Mutating a helical minibinder against a cupin domain protein

The starting design is a 63-residue minibinder, modelled with two helices resting against a cupin type-2 domain-containing protein. All structures and outcomes here are computed, so every change in binding is a prediction that has not been measured.

Target sequence: MPVVRSSEGVTHEIHGARFVSYASPRVGSRELCAWRGEIPAGTKAPAHTVDREEVFHLLTGELLITLDGRTERVTAGDTVIIGSGATLAVENPTDRTATSWVTTSVGLTAELADGTRITPPWAN

Starting binder: SKLNPLEFEDWETYLKISIVMFKSMMKELAELKARGASRKEMRKFEKRFRKFLRDLKKLLAQP

Co-folded model of the target and the binder:
Amino acid sequence: MPVVRSSEGVTHEIHGARFVSYASPRVGSRELCAWRGEIPAGTKAPAHTVDREEVFHLLTGELLITLDGRTERVTAGDTVIIGSGATLAVENPTDRTATSWVTTSVGLTAELADGTRITPPWAN
Amino acid sequence: SKLNPLEFEDWETYLKISIVMFKSMMKELAELKARGASRKEMRKFEKRFRKFLRDLKKLLAQP
């Protein structure tokens, strides 16, 4: 069935952040993946570099997003385009959870601040 | 939505992320101390760090 129901998302949780995949190889897509992100109040995530373009749409809340050294305040309804090879850091300085919709290419990897490379489970 | 069972490869990835987060928090702590951060700022950091440790403990306790 090509419809992924709202109850069929695959949840990945780490340090309170939740990533609910609705499209990925595990859920049946081949080229694009998409997840709903929940970013808790007070989150200050370290910078990482992605090797595929990401489209990040904020659904609720407010974030500070640093993209290649430039920090912007992002509010609900805003879209951030994160180019392939960009370095991204996300902070939620508020007392509320922020929620987002993110899409990227299948096969995304991230390079962490210490040079370690990972394959995020929510994109696979 | 359902929680995905933690597989060994996912566990290794989450651990790598956790190590980077820990290093970042230690750097942040050093910076807060160096600039003489207020008690309120330090309490906010301590709250985040305690939460990080709880989440890490949960991660390490998974089969």

The binder's first helix makes most of the contacts, lying across target I14, P46, L112, I118 and P121. Around that greasy patch, binder D10, K23 and E28 form salt bridges with target R26, D114 and K44, respectively. The second helix reaches target H15 and K44, and the N-terminal loop runs alongside target T11. Each design is compared with the parent sequence, meaning the best one so far, and mutations always refer to the binder.

Q: What do V20T, R48E and L56K do together?

A: They are predicted to weaken binding severely. In the parent, V20 nestles against target P46, L112 and D114, R48 rests on target K44, and L56 grazes target H15. The variant has no reliable placement, so its contacts are unknown, though threonine's hydroxyl may suit that largely nonpolar spot poorly.

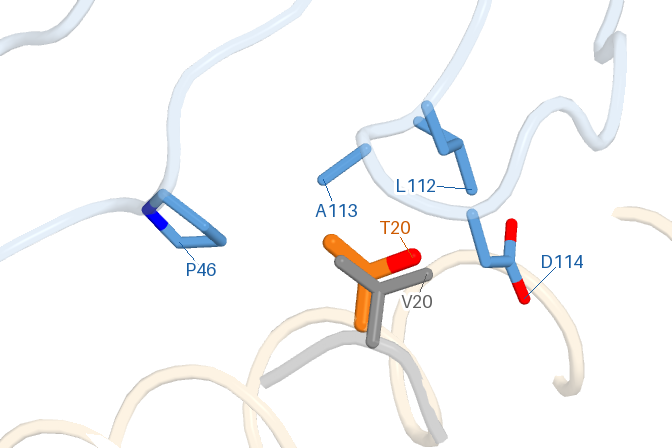
V20T, overlaid on the parent's pose near target P46, L112, A113 and D114, with the old side chain gray, the new one orange and target residues blue. In every panel, a dashed line is a polar contact in that particular model; a bond that most other predictions lack is treated as absent in the text.

Q: What about D55H, in the second helix?

A: Computed binding goes up, and this becomes the parent sequence. Aspartate and histidine both lie against target H15, so the contacts alone do not explain the gain. An imidazole ring may offer a better packing surface than a small carboxylate.

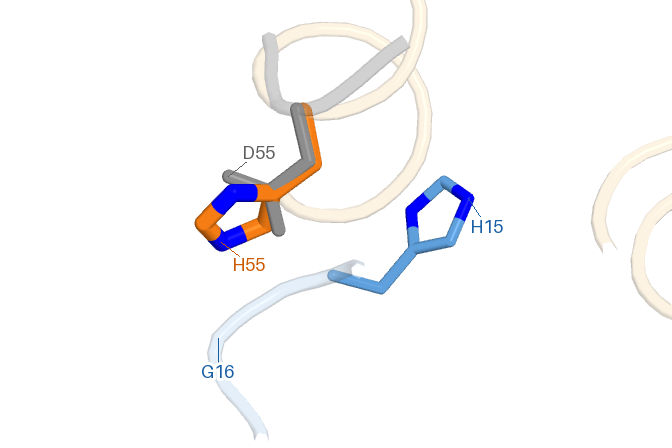
D55H beside target H15 and G16.

Q: How does the combination of L3N, E12L and I17M fare?

A: It outperforms the parent in silico, and all three mutations carry forward. M17 keeps isoleucine's contacts with target I14 and I118 and also reaches W122, plausibly because its side chain is longer and more flexible. N3 gives up leucine's contact with target T11, while binder position 12 has no lasting contact before or after. M17 is a tempting explanation, but it is not tested alone.

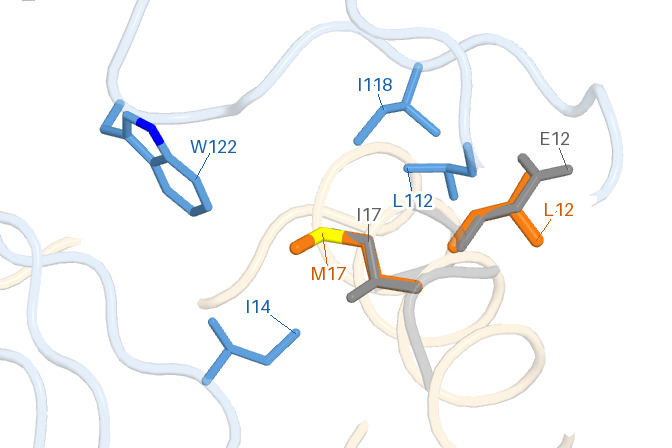
I17M and E12L, with target I14, L112, I118 and W122.

Q: What follows from N4Y, S18L and E28N?

A: The predicted effect is strongly negative. L18 leans on target I14 but cannot make serine's hydrogen bond to H15, and N28 loses the salt bridge to target K44. Binder M21 and R48 also slip off target P46 and K44, while position 4 stays out of steady contact. The lost polar pairings probably outweigh the added packing.

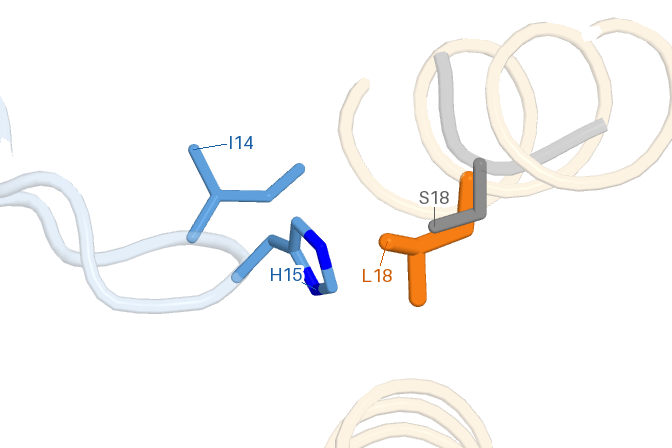
S18L next to target I14 and H15.

Q: How do Y14W, V20P and F52S affect the design?

A: Computed binding falls steeply, and no dependable pose emerges. In the parent, Y14 sits against target I14 and P121, and F52 against target H15. Tryptophan adds bulk, serine removes an aromatic surface, and proline at position 20 could disrupt the main binding helix. Any of these might be responsible.

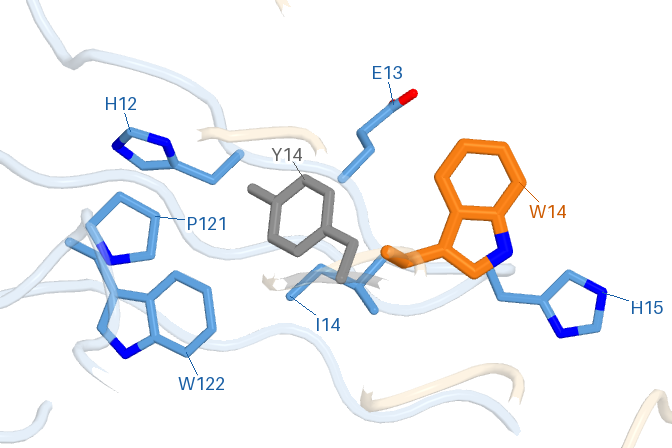
Y14W among target H12, E13, I14, H15, P121 and W122.

Q: What happens with S18D alone?

A: It is predicted to be deleterious. Aspartate still hydrogen-bonds to target H15, and binder Y14 even adds a hydrogen bond to target H12, so no missing contact accounts for the result. Perhaps it is costly to shield a charge from water here, where serine is small and neutral.

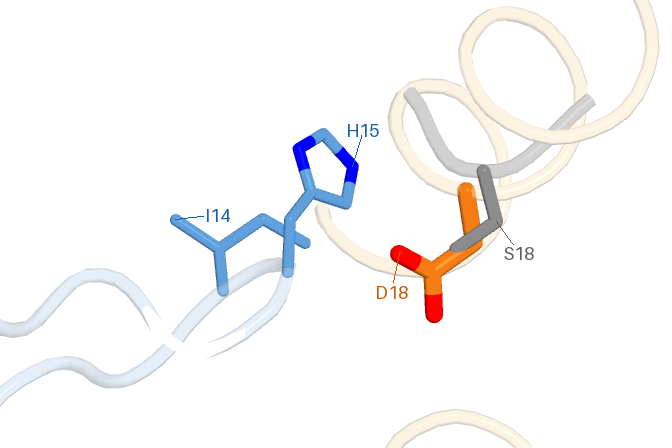
S18D with target I14 and H15.

Q: Where do M17L, R48K and L56M lead?

A: This design underperforms by a wide margin in silico. L17 keeps target I118 and picks up L112, but loses I14 and W122. K48 no longer holds against target K44, and binder E28 loses its salt bridge to that same lysine. M56 settles on target H15, apparently too little compensation for changes this conservative in chemistry but broad in reach.

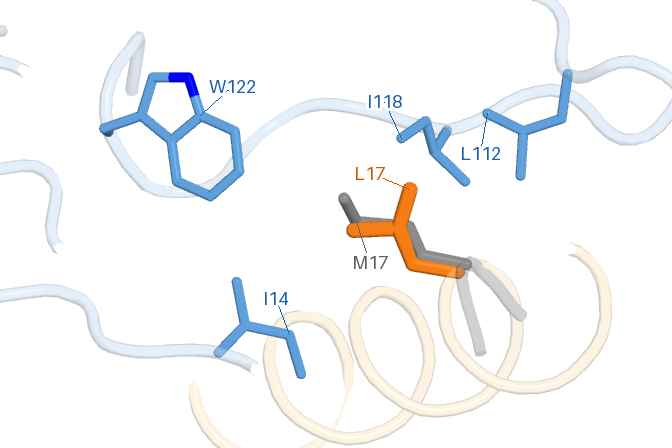
M17L amid target I14, L112, I118 and W122.

Q: What is the result of S1Q, Y14F and K16T?

A: The predicted effect is large and negative, with no trustworthy pose to inspect. S1 has no lasting contact in the parent, and Y14F removes only a hydroxyl. K16 lies along target T116 and I118, a reach that a short, branched threonine may not match. This design alone cannot separate the three.

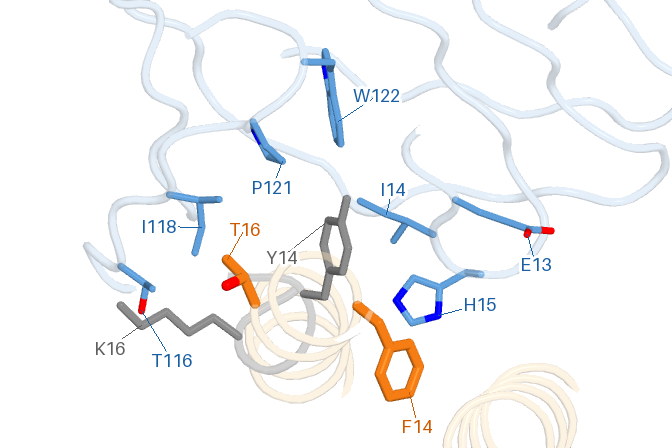
Y14F and K16T, with target E13, I14, H15, T116, I118, P121 and W122.

Q: How about S1Y, D10R and Y14L?

A: Together they are predicted to weaken binding greatly. R10 packs against target H12 and P121, but replaces the salt bridge to R26 with a nearby positive charge. L14 retains target I14 and loses P121, while Y1 finds no steady partner. Binder K16, V20 and E28 also shed contacts, so repulsion and a smaller side chain at position 14 may be loosening the whole helix.

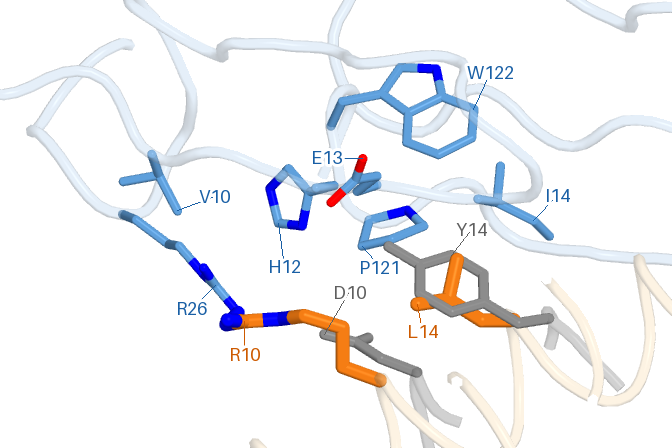
D10R and Y14L near target V10, H12, E13, I14, R26, P121 and W122.

Q: What does D10P do by itself?

A: It is predicted to be neutral, and the parent keeps D10. Proline still touches target P121 but gives up the salt bridge to R26, which suggests this ion pair is dispensable. Proline is also generally easier to accommodate near the start of a helix than in its middle.

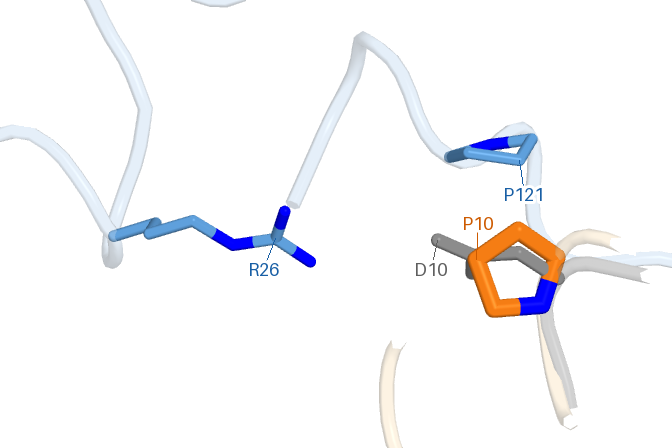
D10P with target R26 and P121.

Q: What comes of D10Y, M17F and F52R?

A: They are predicted to be highly deleterious, and the binder cannot be placed with confidence. A rigid phenylalanine may not fit where methionine threads among target I14, I118 and W122. The design also removes the acid facing target R26 and puts a charge where F52 meets target H15, so the cause stays open.

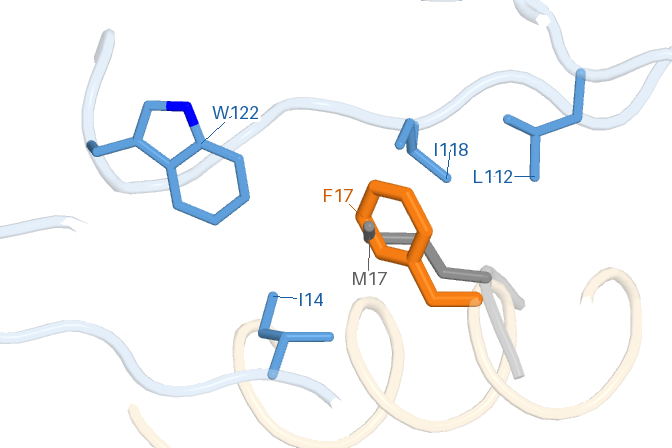
M17F with target I14, L112, I118 and W122.

Q: How does a design with N3L, L6E and T13V compare?

A: It is predicted to strengthen binding and becomes the parent sequence. E6 packs against target R26 and forms a salt bridge with it, where leucine had no lasting contact. V13 swaps threonine's hydroxyl for a methyl, keeping target I118 and adding P121, and binder Y14 gains a hydrogen bond to target H12. The restored L3 makes no steady contact. Charge pairing and nonpolar packing could both contribute.

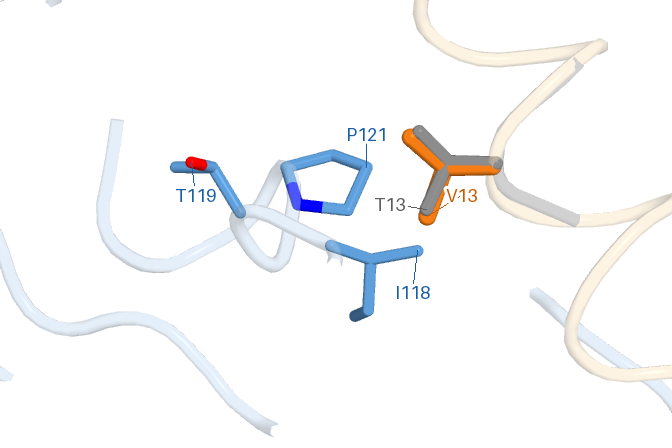
T13V beside target I118, T119 and P121.

Q: What does Y14F do on its own?

A: Computed binding is essentially unchanged, so Y14 stays. Phenylalanine loses the hydrogen bond to target H12, keeps I14 and P121, and touches W122 as binder M17 lets go of it. The ring seems to matter more than the hydroxyl. This also casts suspicion on K16T in the earlier design containing Y14F, although that had a different parent.

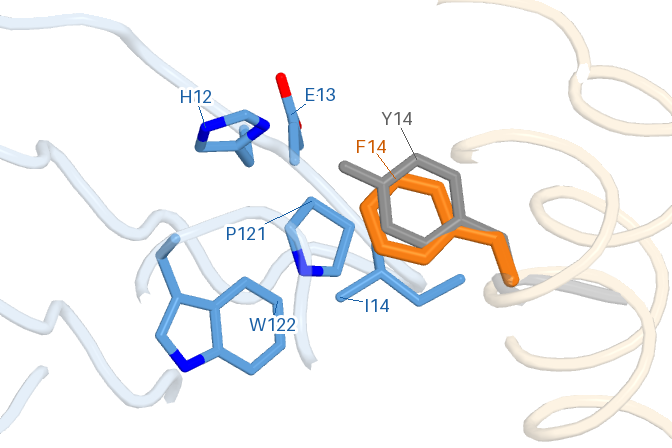
Y14F among target H12, E13, I14, P121 and W122.

Q: And S24R?

A: Computed binding goes down. Arginine touches target P46 as serine does, but brings a positive charge close to target K44, and binder R48 loses its contact with that lysine. Repulsion is the likely reason.

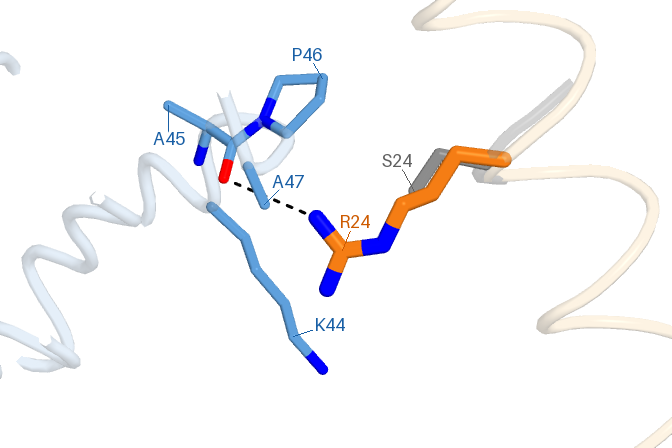
S24R alongside target K44, A45, P46 and A47.

Q: What is the effect of E6P, M21V and E28K?

A: The design underperforms badly in silico. P6 and K28 lose the salt bridges to target R26 and K44, and binder R48 leaves K44 too. The shorter V21 keeps target P46 but no longer reaches H15. Losses at both ends and in the middle of the helix plausibly add up.

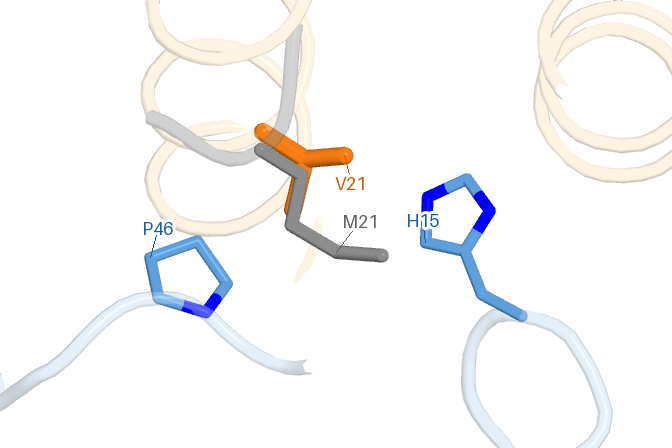
M21V with target H15 and P46.

Q: What do E6D, Y14N and M21Q bring?

A: The predicted effect is sharply negative, and the binder shifts position. D6 still pairs with target R26. N14 hydrogen-bonds to the backbone of target E13 and H15 and keeps I14, but loses H12 and P121. Q21 trades packing on target H15 and P46 for a hydrogen bond to H15, while binder M17 leaves target W122. The new polar contacts seem a poor substitute for nonpolar packing.

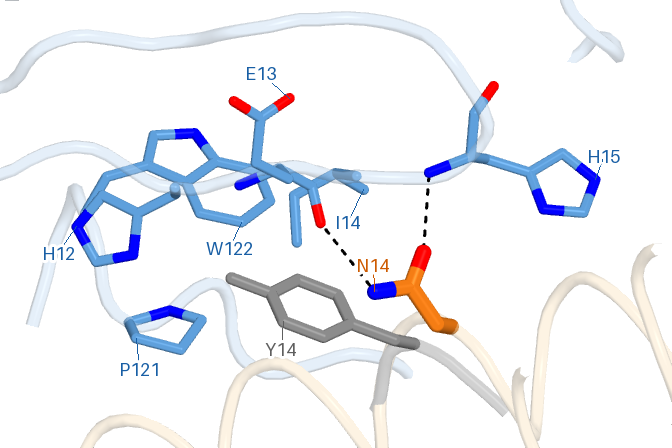
Y14N among target H12, E13, I14, H15, P121 and W122.

The best design overall carries L6E, E12L, T13V, I17M and D55H. It is predicted to bind far better than the start, with a confidently modelled interface.

Final binder: SKLNPEEFEDWLVYLKMSIVMFKSMMKELAELKARGASRKEMRKFEKRFRKFLRHLKKLLAQP

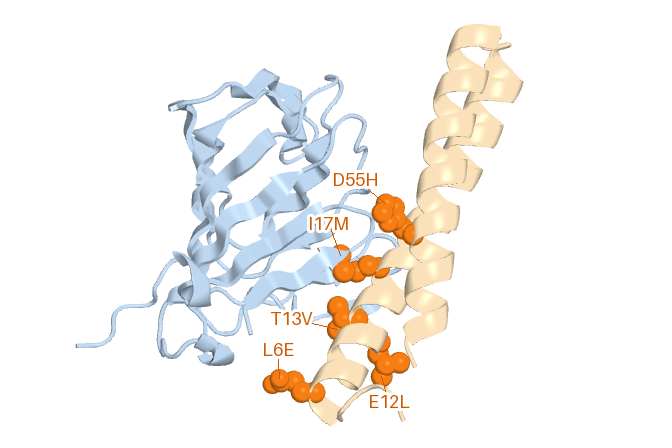
The final complex, with the target pale blue, the binder pale orange and side chains that differ from the start as orange spheres.

For this target, the predictions favor a nonpolar face on the binder's first helix: V13, an aromatic Y or F at 14, flexible M17, V20 and M21, covering target I14, P46, L112, I118, P121 and W122. Around target H15, they favor small, neutral S18 and the rings of F52 and H55. At the rim, the best design has E6 facing target R26, E28 and R48 by target K44, K23 paired with target D114, and K16 along target T116 and I118. Binder D10 can give up its salt bridge at little predicted cost.

The predictions disfavor positive charge at binder position 24 and probably at 10 and 28, aspartate at 18, and smaller or more polar replacements at 14, 20 and 21. Much of this rests on mutations made in groups, so the firmest lessons come from the single changes at positions 10, 14, 18, 24 and 55.